A nanobody against an MmcQ/YjbR family protein

The starting design is a 116-residue nanobody modelled against an MmcQ/YjbR family DNA-binding protein from Bacteroidota. All structures and outcomes here are computed, so each verdict rests on a predicted interface and not on an experiment.

Target: MNIEDFRTYCLSFKGAYEKMPFEKAASAYDRNLLVFCVAEKWFCFVNVETFDFCNIKCAPDRIVDLQERYEGVTPAYHMNKKHWISVHFDKDVPDRTIEDLVKQSYDLVAASLPKKERAALQTP

Starting design: QLQLVESGGGLVQAGGSLRLSCTASGSYEGMGWFRQGPGKEREFVAYIFISDGAIYYADSVKGRFTISRDNAKNTLYLQMNSLKSEDTAVYYCAALEDSPDGRMVWGKGTRVTVSS

Residues are numbered sequentially along each chain, not by an antibody scheme. The binder's Phe44, Tyr47, Phe49 and Tyr56 gather around target Phe22, while its Glu29, Ser51 and Asp52 meet the target loop from His78 to Asn80. The binder stretch from Leu96 to Met104 lies against target Glu40, Lys41, Trp42 and Lys57. Each mutant is made from, and compared with, the best design so far.

F49W enlarges a binder ring that rests against target Phe22, His78 and Met79. The mutant ranks about the same, and Phe49 stays. Tryptophan keeps those contacts and reaches target Leu33 and Trp42, but hydrogen bonds elsewhere are both gained and lost, so the changes may cancel.

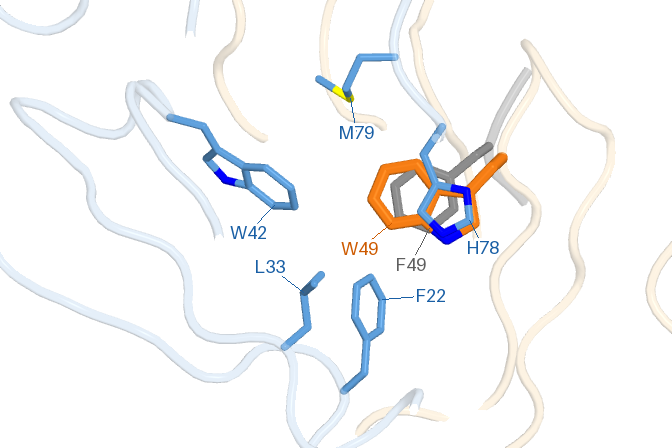
F49W with target Phe22, Leu33, Trp42, His78 and Met79; the old side chain is gray, the new one orange and the target residues blue. The close-ups each come from a single predicted structure, whose polar contacts are dashed; a bond that most other predictions lack is treated as absent in the text.

D52S+S99A replaces Asp52, which lies against target His78 and hydrogen-bonds to it, and Ser99, which only grazes target Lys57. The calculation strongly disfavors the pair. No reliable pose emerges, and this mutant cannot separate the two replacements.

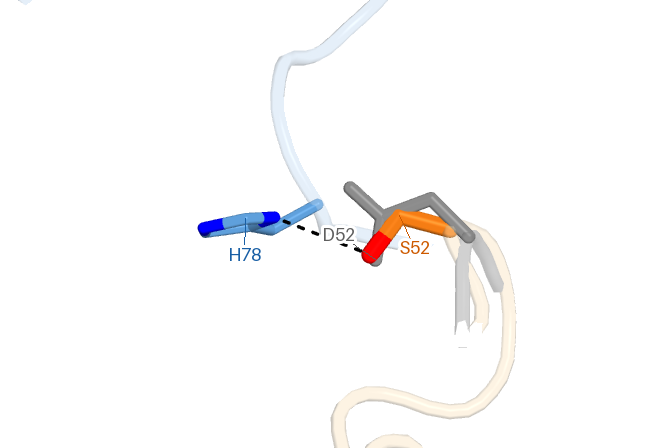
D52S beside target His78.

D52T changes only the aspartate that bonds to target His78. It ranks far worse, again without a trustworthy pose. A short, neutral hydroxyl side chain probably cannot stand in for the carboxylate as the histidine's partner.

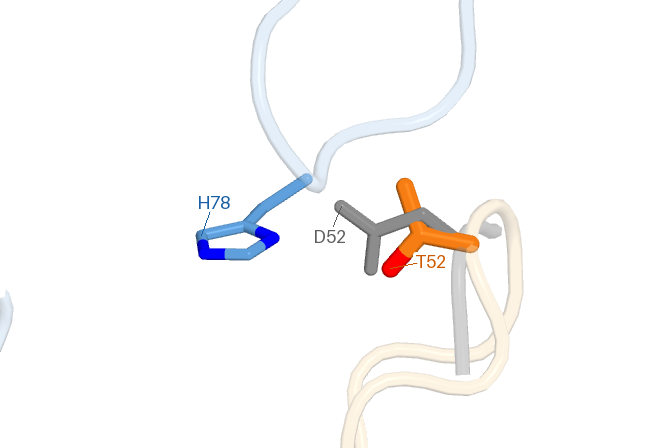
D52T beside target His78.

S51Y+D101G alters Ser51, which touches target Met79 and bonds to its backbone, and Asp101, which holds target Lys41 through a salt bridge and a backbone hydrogen bond. This mutant is expected to be a much stronger binder and becomes the best design so far. Tyr51 covers target Met79 and Asn80 and hydrogen-bonds to the latter. Gly101 keeps the backbone bond without the salt bridge, and binder Arg103 gains contact with target Glu40. The tyrosine's broader reach is a plausible contributor, though the credit cannot be divided here.

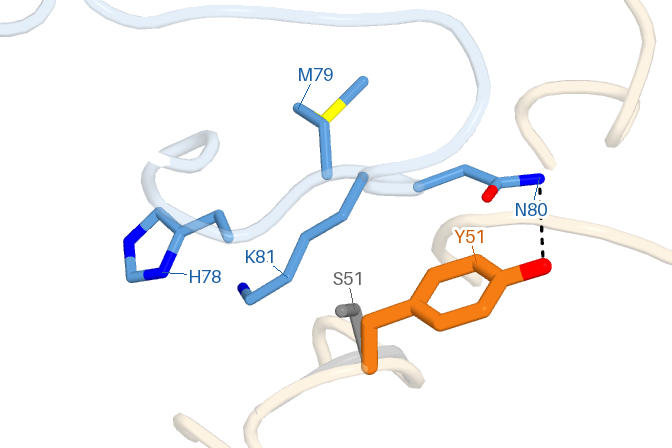
S51Y with target His78, Met79, Asn80 and Lys81.

Y51I puts a branched aliphatic side chain in place of the ring on target Met79 and Asn80. By the score it is far inferior. Isoleucine touches both residues but cannot hydrogen-bond to Asn80 with its side chain, and binder Arg103 and Met104 lose contacts too. Hydrophobic bulk alone seems insufficient here.

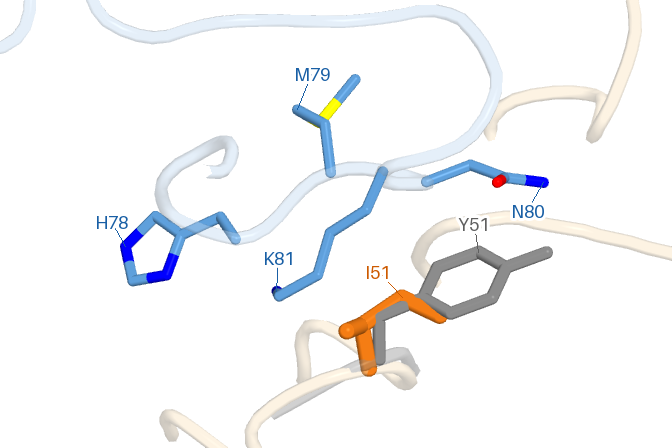
Y51I with target His78, Met79, Asn80 and Lys81.

E29D shortens a glutamate that touches target Met79 and hydrogen-bonds to target Trp84 and the Asn80 backbone. The replacement is predicted to destabilize the complex. Aspartate keeps the charge and the loop contacts but loses the bond to Trp84, probably for lack of reach.

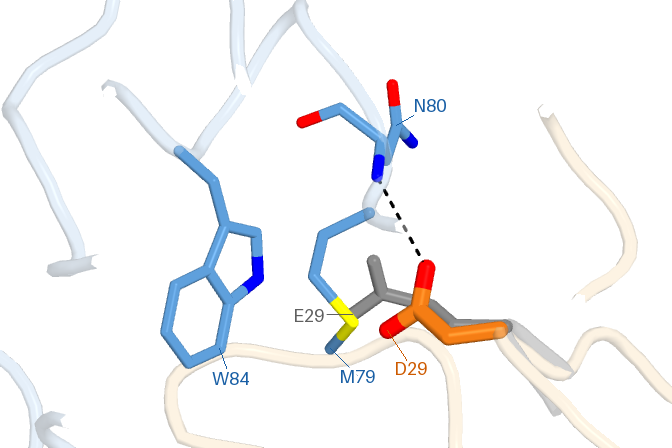
E29D with target Met79, Asn80 and Trp84.

S99R places a long, positive side chain where serine brushes target Lys57. A weaker binder is expected. The arginine comes near target Lys41, suggesting charge repulsion, and neighboring binder Pro100 loses its backbone bond to Lys57.

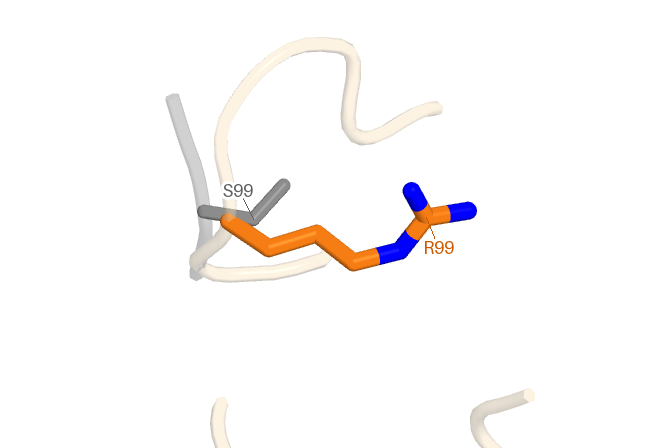
S99R, with no target residue near enough to be drawn.

R103H replaces an arginine that lies along target Glu40 and the like-charged Lys41, bonds to the backbone of target Ala39 and forms a salt bridge with target Glu117. The mutant ranks far worse. Histidine stays against Glu40 and Lys41, even hydrogen-bonding to the lysine, but the links to Ala39 and Glu117 vanish. It likely lacks the length and charge they require.

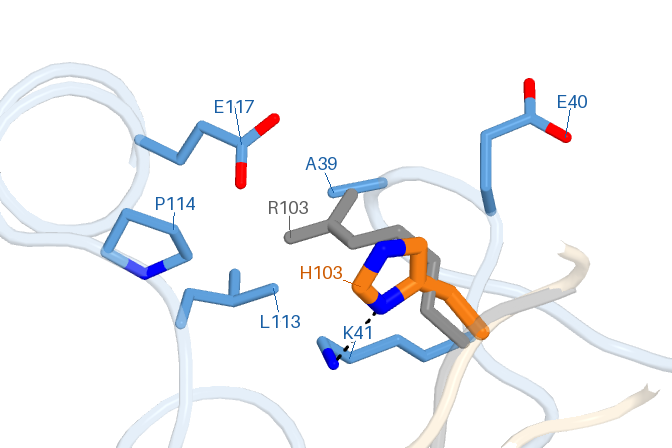
R103H with target residues including Ala39, Glu40, Lys41 and Glu117.

R103L swaps the same arginine, with its links to target Ala39 and Glu117, for a nonpolar residue. It is disfavored by the calculation. Leucine retains only the contact with target Glu40, which again points to the value of those polar links. The contacts do not explain why histidine fares worse than leucine.

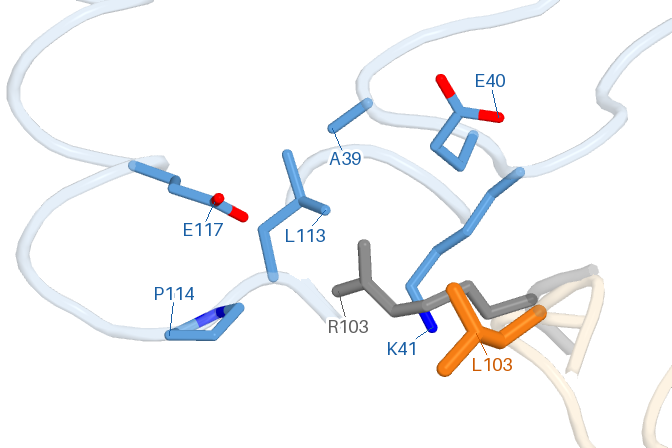
R103L with target residues including Ala39, Glu40, Lys41 and Glu117.

G102S adds a small side chain to a glycine that only skims target Lys41, Trp42 and Lys57. The calculation favors it, and it is carried forward. Ser102 hydrogen-bonds to Lys57 and pairs backbone to backbone with Trp42, plausibly fastening the binder loop to the target's strands.

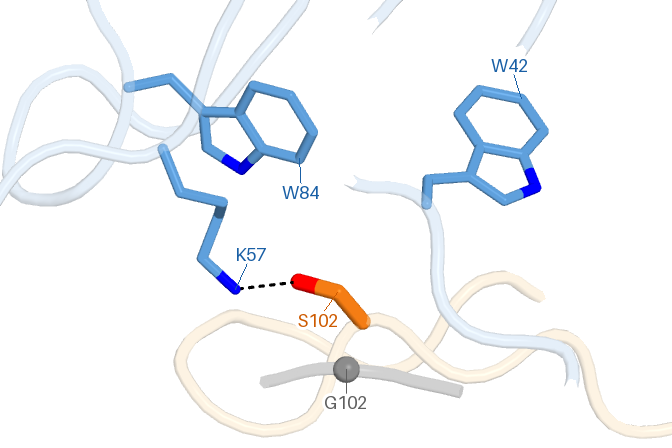
G102S with target Trp42, Lys57 and Trp84.

F49T removes the ring lying among target Phe22, His78 and Met79. It is predicted to destabilize the complex severely. The binder cannot be placed with confidence, perhaps because threonine is too small to span these residues.

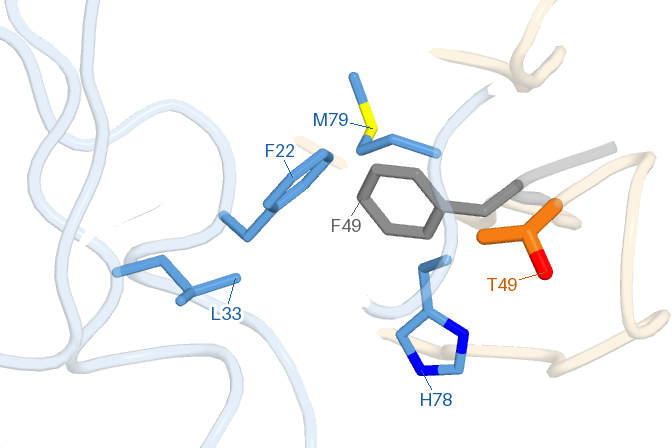
F49T with target Phe22, Leu33, His78 and Met79.

F49N+M104L changes that same ring along with Met104, which touches target Trp42 and shares a backbone bond with target Glu40. The pair is far inferior by the score and yields no dependable pose. Loss of the aromatic ring would fit the other results at position 49, but the leucine's part is unknown.

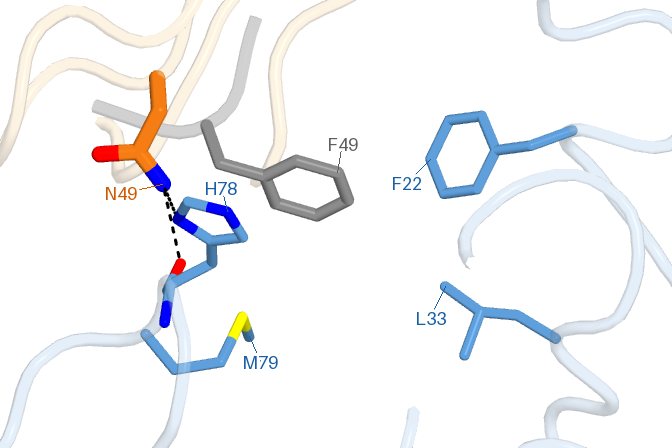
F49N with target Phe22, Leu33, His78 and Met79.

Y56H shrinks a tyrosine that contacts target Phe22, Asp30 and His78 and hydrogen-bonds to the last. This is expected to be a much weaker binder. His56 touches and bonds to Asp30 but loses the other two partners, suggesting that bridging Phe22 and His78 matters more than the new bond.

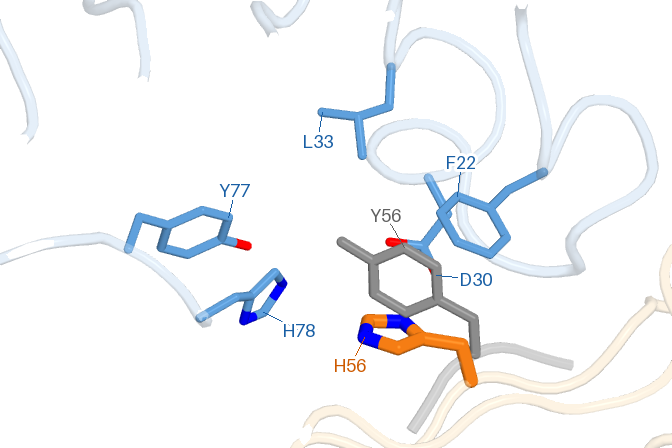
Y56H with target residues including Phe22, Asp30 and His78.

D52R reverses the charge of the aspartate, which now bonds to both the side chain and the backbone of target His78. The mutant is heavily disfavored by the calculation. There is no reliable pose to inspect, but the result fits a need for a compact acidic group here.

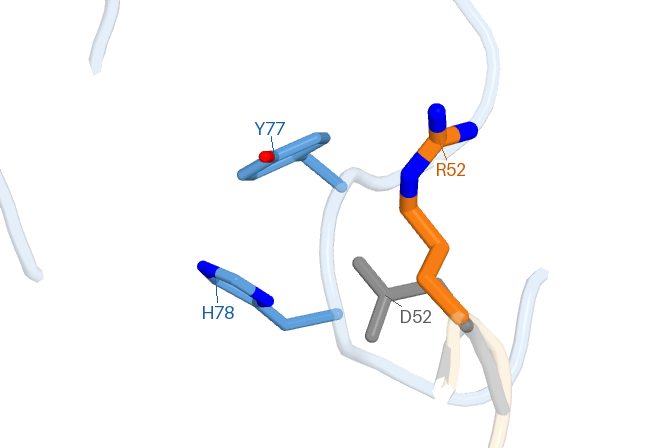
D52R with target Tyr77 and His78.

Y47N+S99D replaces Tyr47, which leans on target Phe22, and Ser99, which now touches target His83 and bonds to target Trp84. Together they rank far worse. Asn47 still meets Phe22, while Asp99 trades the serine's contacts for a backbone bond to target Lys57. Binder residues 100 to 102 also lose contacts, so a disturbed loop may be responsible, as may the missing ring at 47.

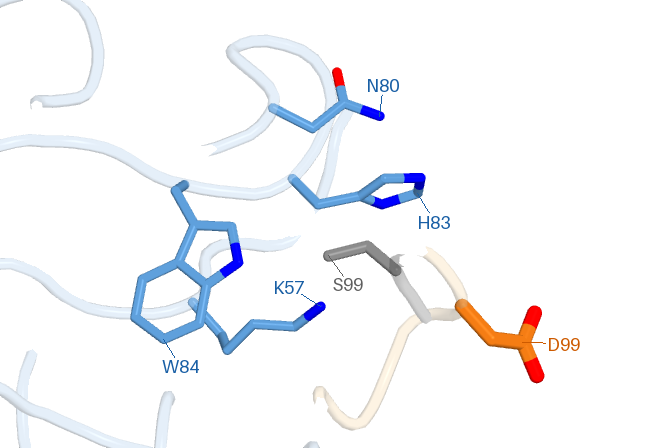
S99D with target Lys57, Asn80, His83 and Trp84.

G101S gives a side chain to the glycine whose backbone bonds to target Lys41. It is predicted to stabilize the complex and joins the best design so far. Ser101 keeps that bond and adds its own to Lys41, a likely source of the gain, while binder Ser99 settles against target Asn80.

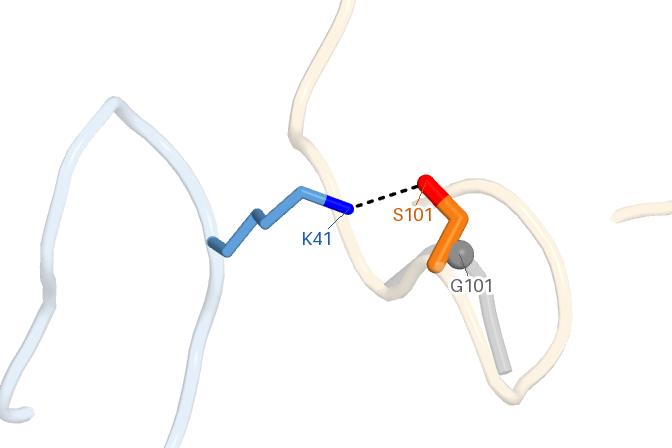
G101S beside target Lys41.

Y51G strips away the ring that covers target Met79 and bonds to target Asn80. The result is inferior by the score. Gly51 makes a backbone bond with target His78 instead, and binder Asp98 and Ser99 lose their hold on Asn80. The tyrosine may therefore help organize the contacts around that residue.

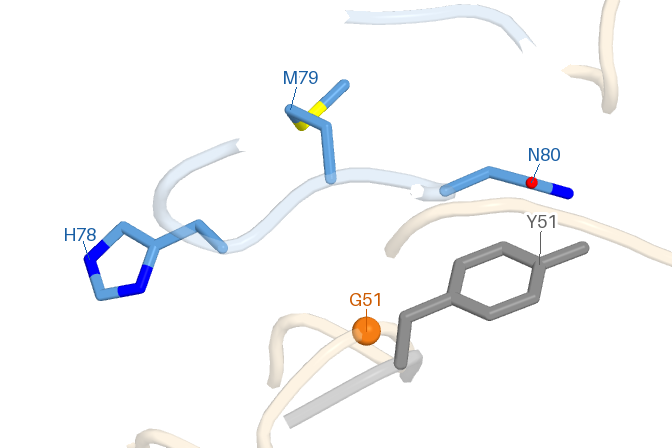
Y51G with target His78, Met79 and Asn80.

D98T replaces an aspartate that hydrogen-bonds to target Asn80. A much weaker binder is predicted. Thr98 finds no lasting partner, and although binder Ser99 gains a bond to target Lys57, it slips off Asn80 as binder Pro100 leaves target His83. The aspartate probably helps hold this loop in position.

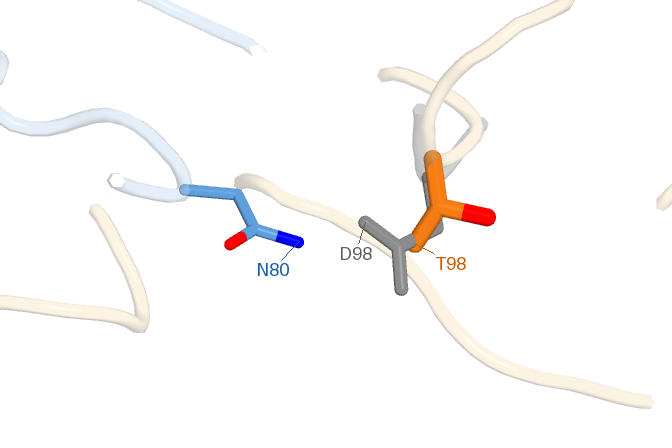
D98T beside target Asn80.

The best design overall is S51Y+D101S+G102S relative to the start, with position 101 having passed through glycine. It ranks far better than the starting design, and its interface is predicted with confidence.

Final design: QLQLVESGGGLVQAGGSLRLSCTASGSYEGMGWFRQGPGKEREFVAYIFIYDGAIYYADSVKGRFTISRDNAKNTLYLQMNSLKSEDTAVYYCAALEDSPSSRMVWGKGTRVTVSS

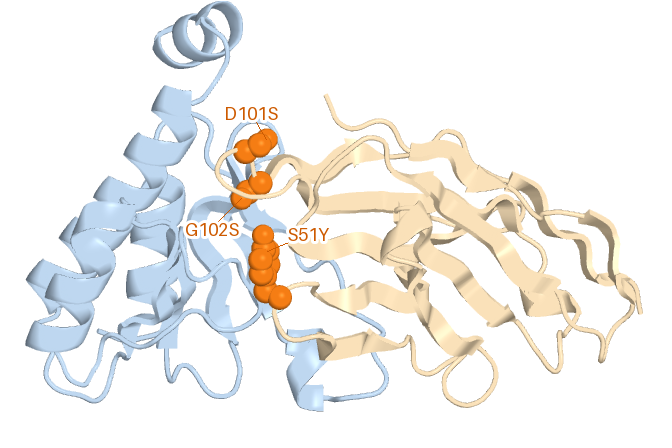
The whole final complex, with the target pale blue, the binder pale orange and the side chains that differ from the start as orange spheres.

The predictions favor a binder that surrounds target Phe22 and His78 with aromatic rings: phenylalanine or tryptophan at 49 and tyrosine at 56. Along the target's His78 to Trp84 stretch, they favor hydrogen-bonding groups of suitable reach, with binder Asp52 facing His78, Tyr51 and Asp98 facing Asn80, and Glu29 extending to Trp84. Serines at binder positions 101 and 102 suit target Lys41 and Lys57, and a long, positive arginine at 103 reaches target Glu117.

The calculations argue against shrinking the rings at 49, 51 or 56, giving up the carboxylates at 52 or 98, shortening Glu29, replacing Arg103 with histidine or leucine, and placing arginine at 99 near target Lys41. They also suggest that a new hydrogen bond seldom pays when it comes at the cost of several established contacts.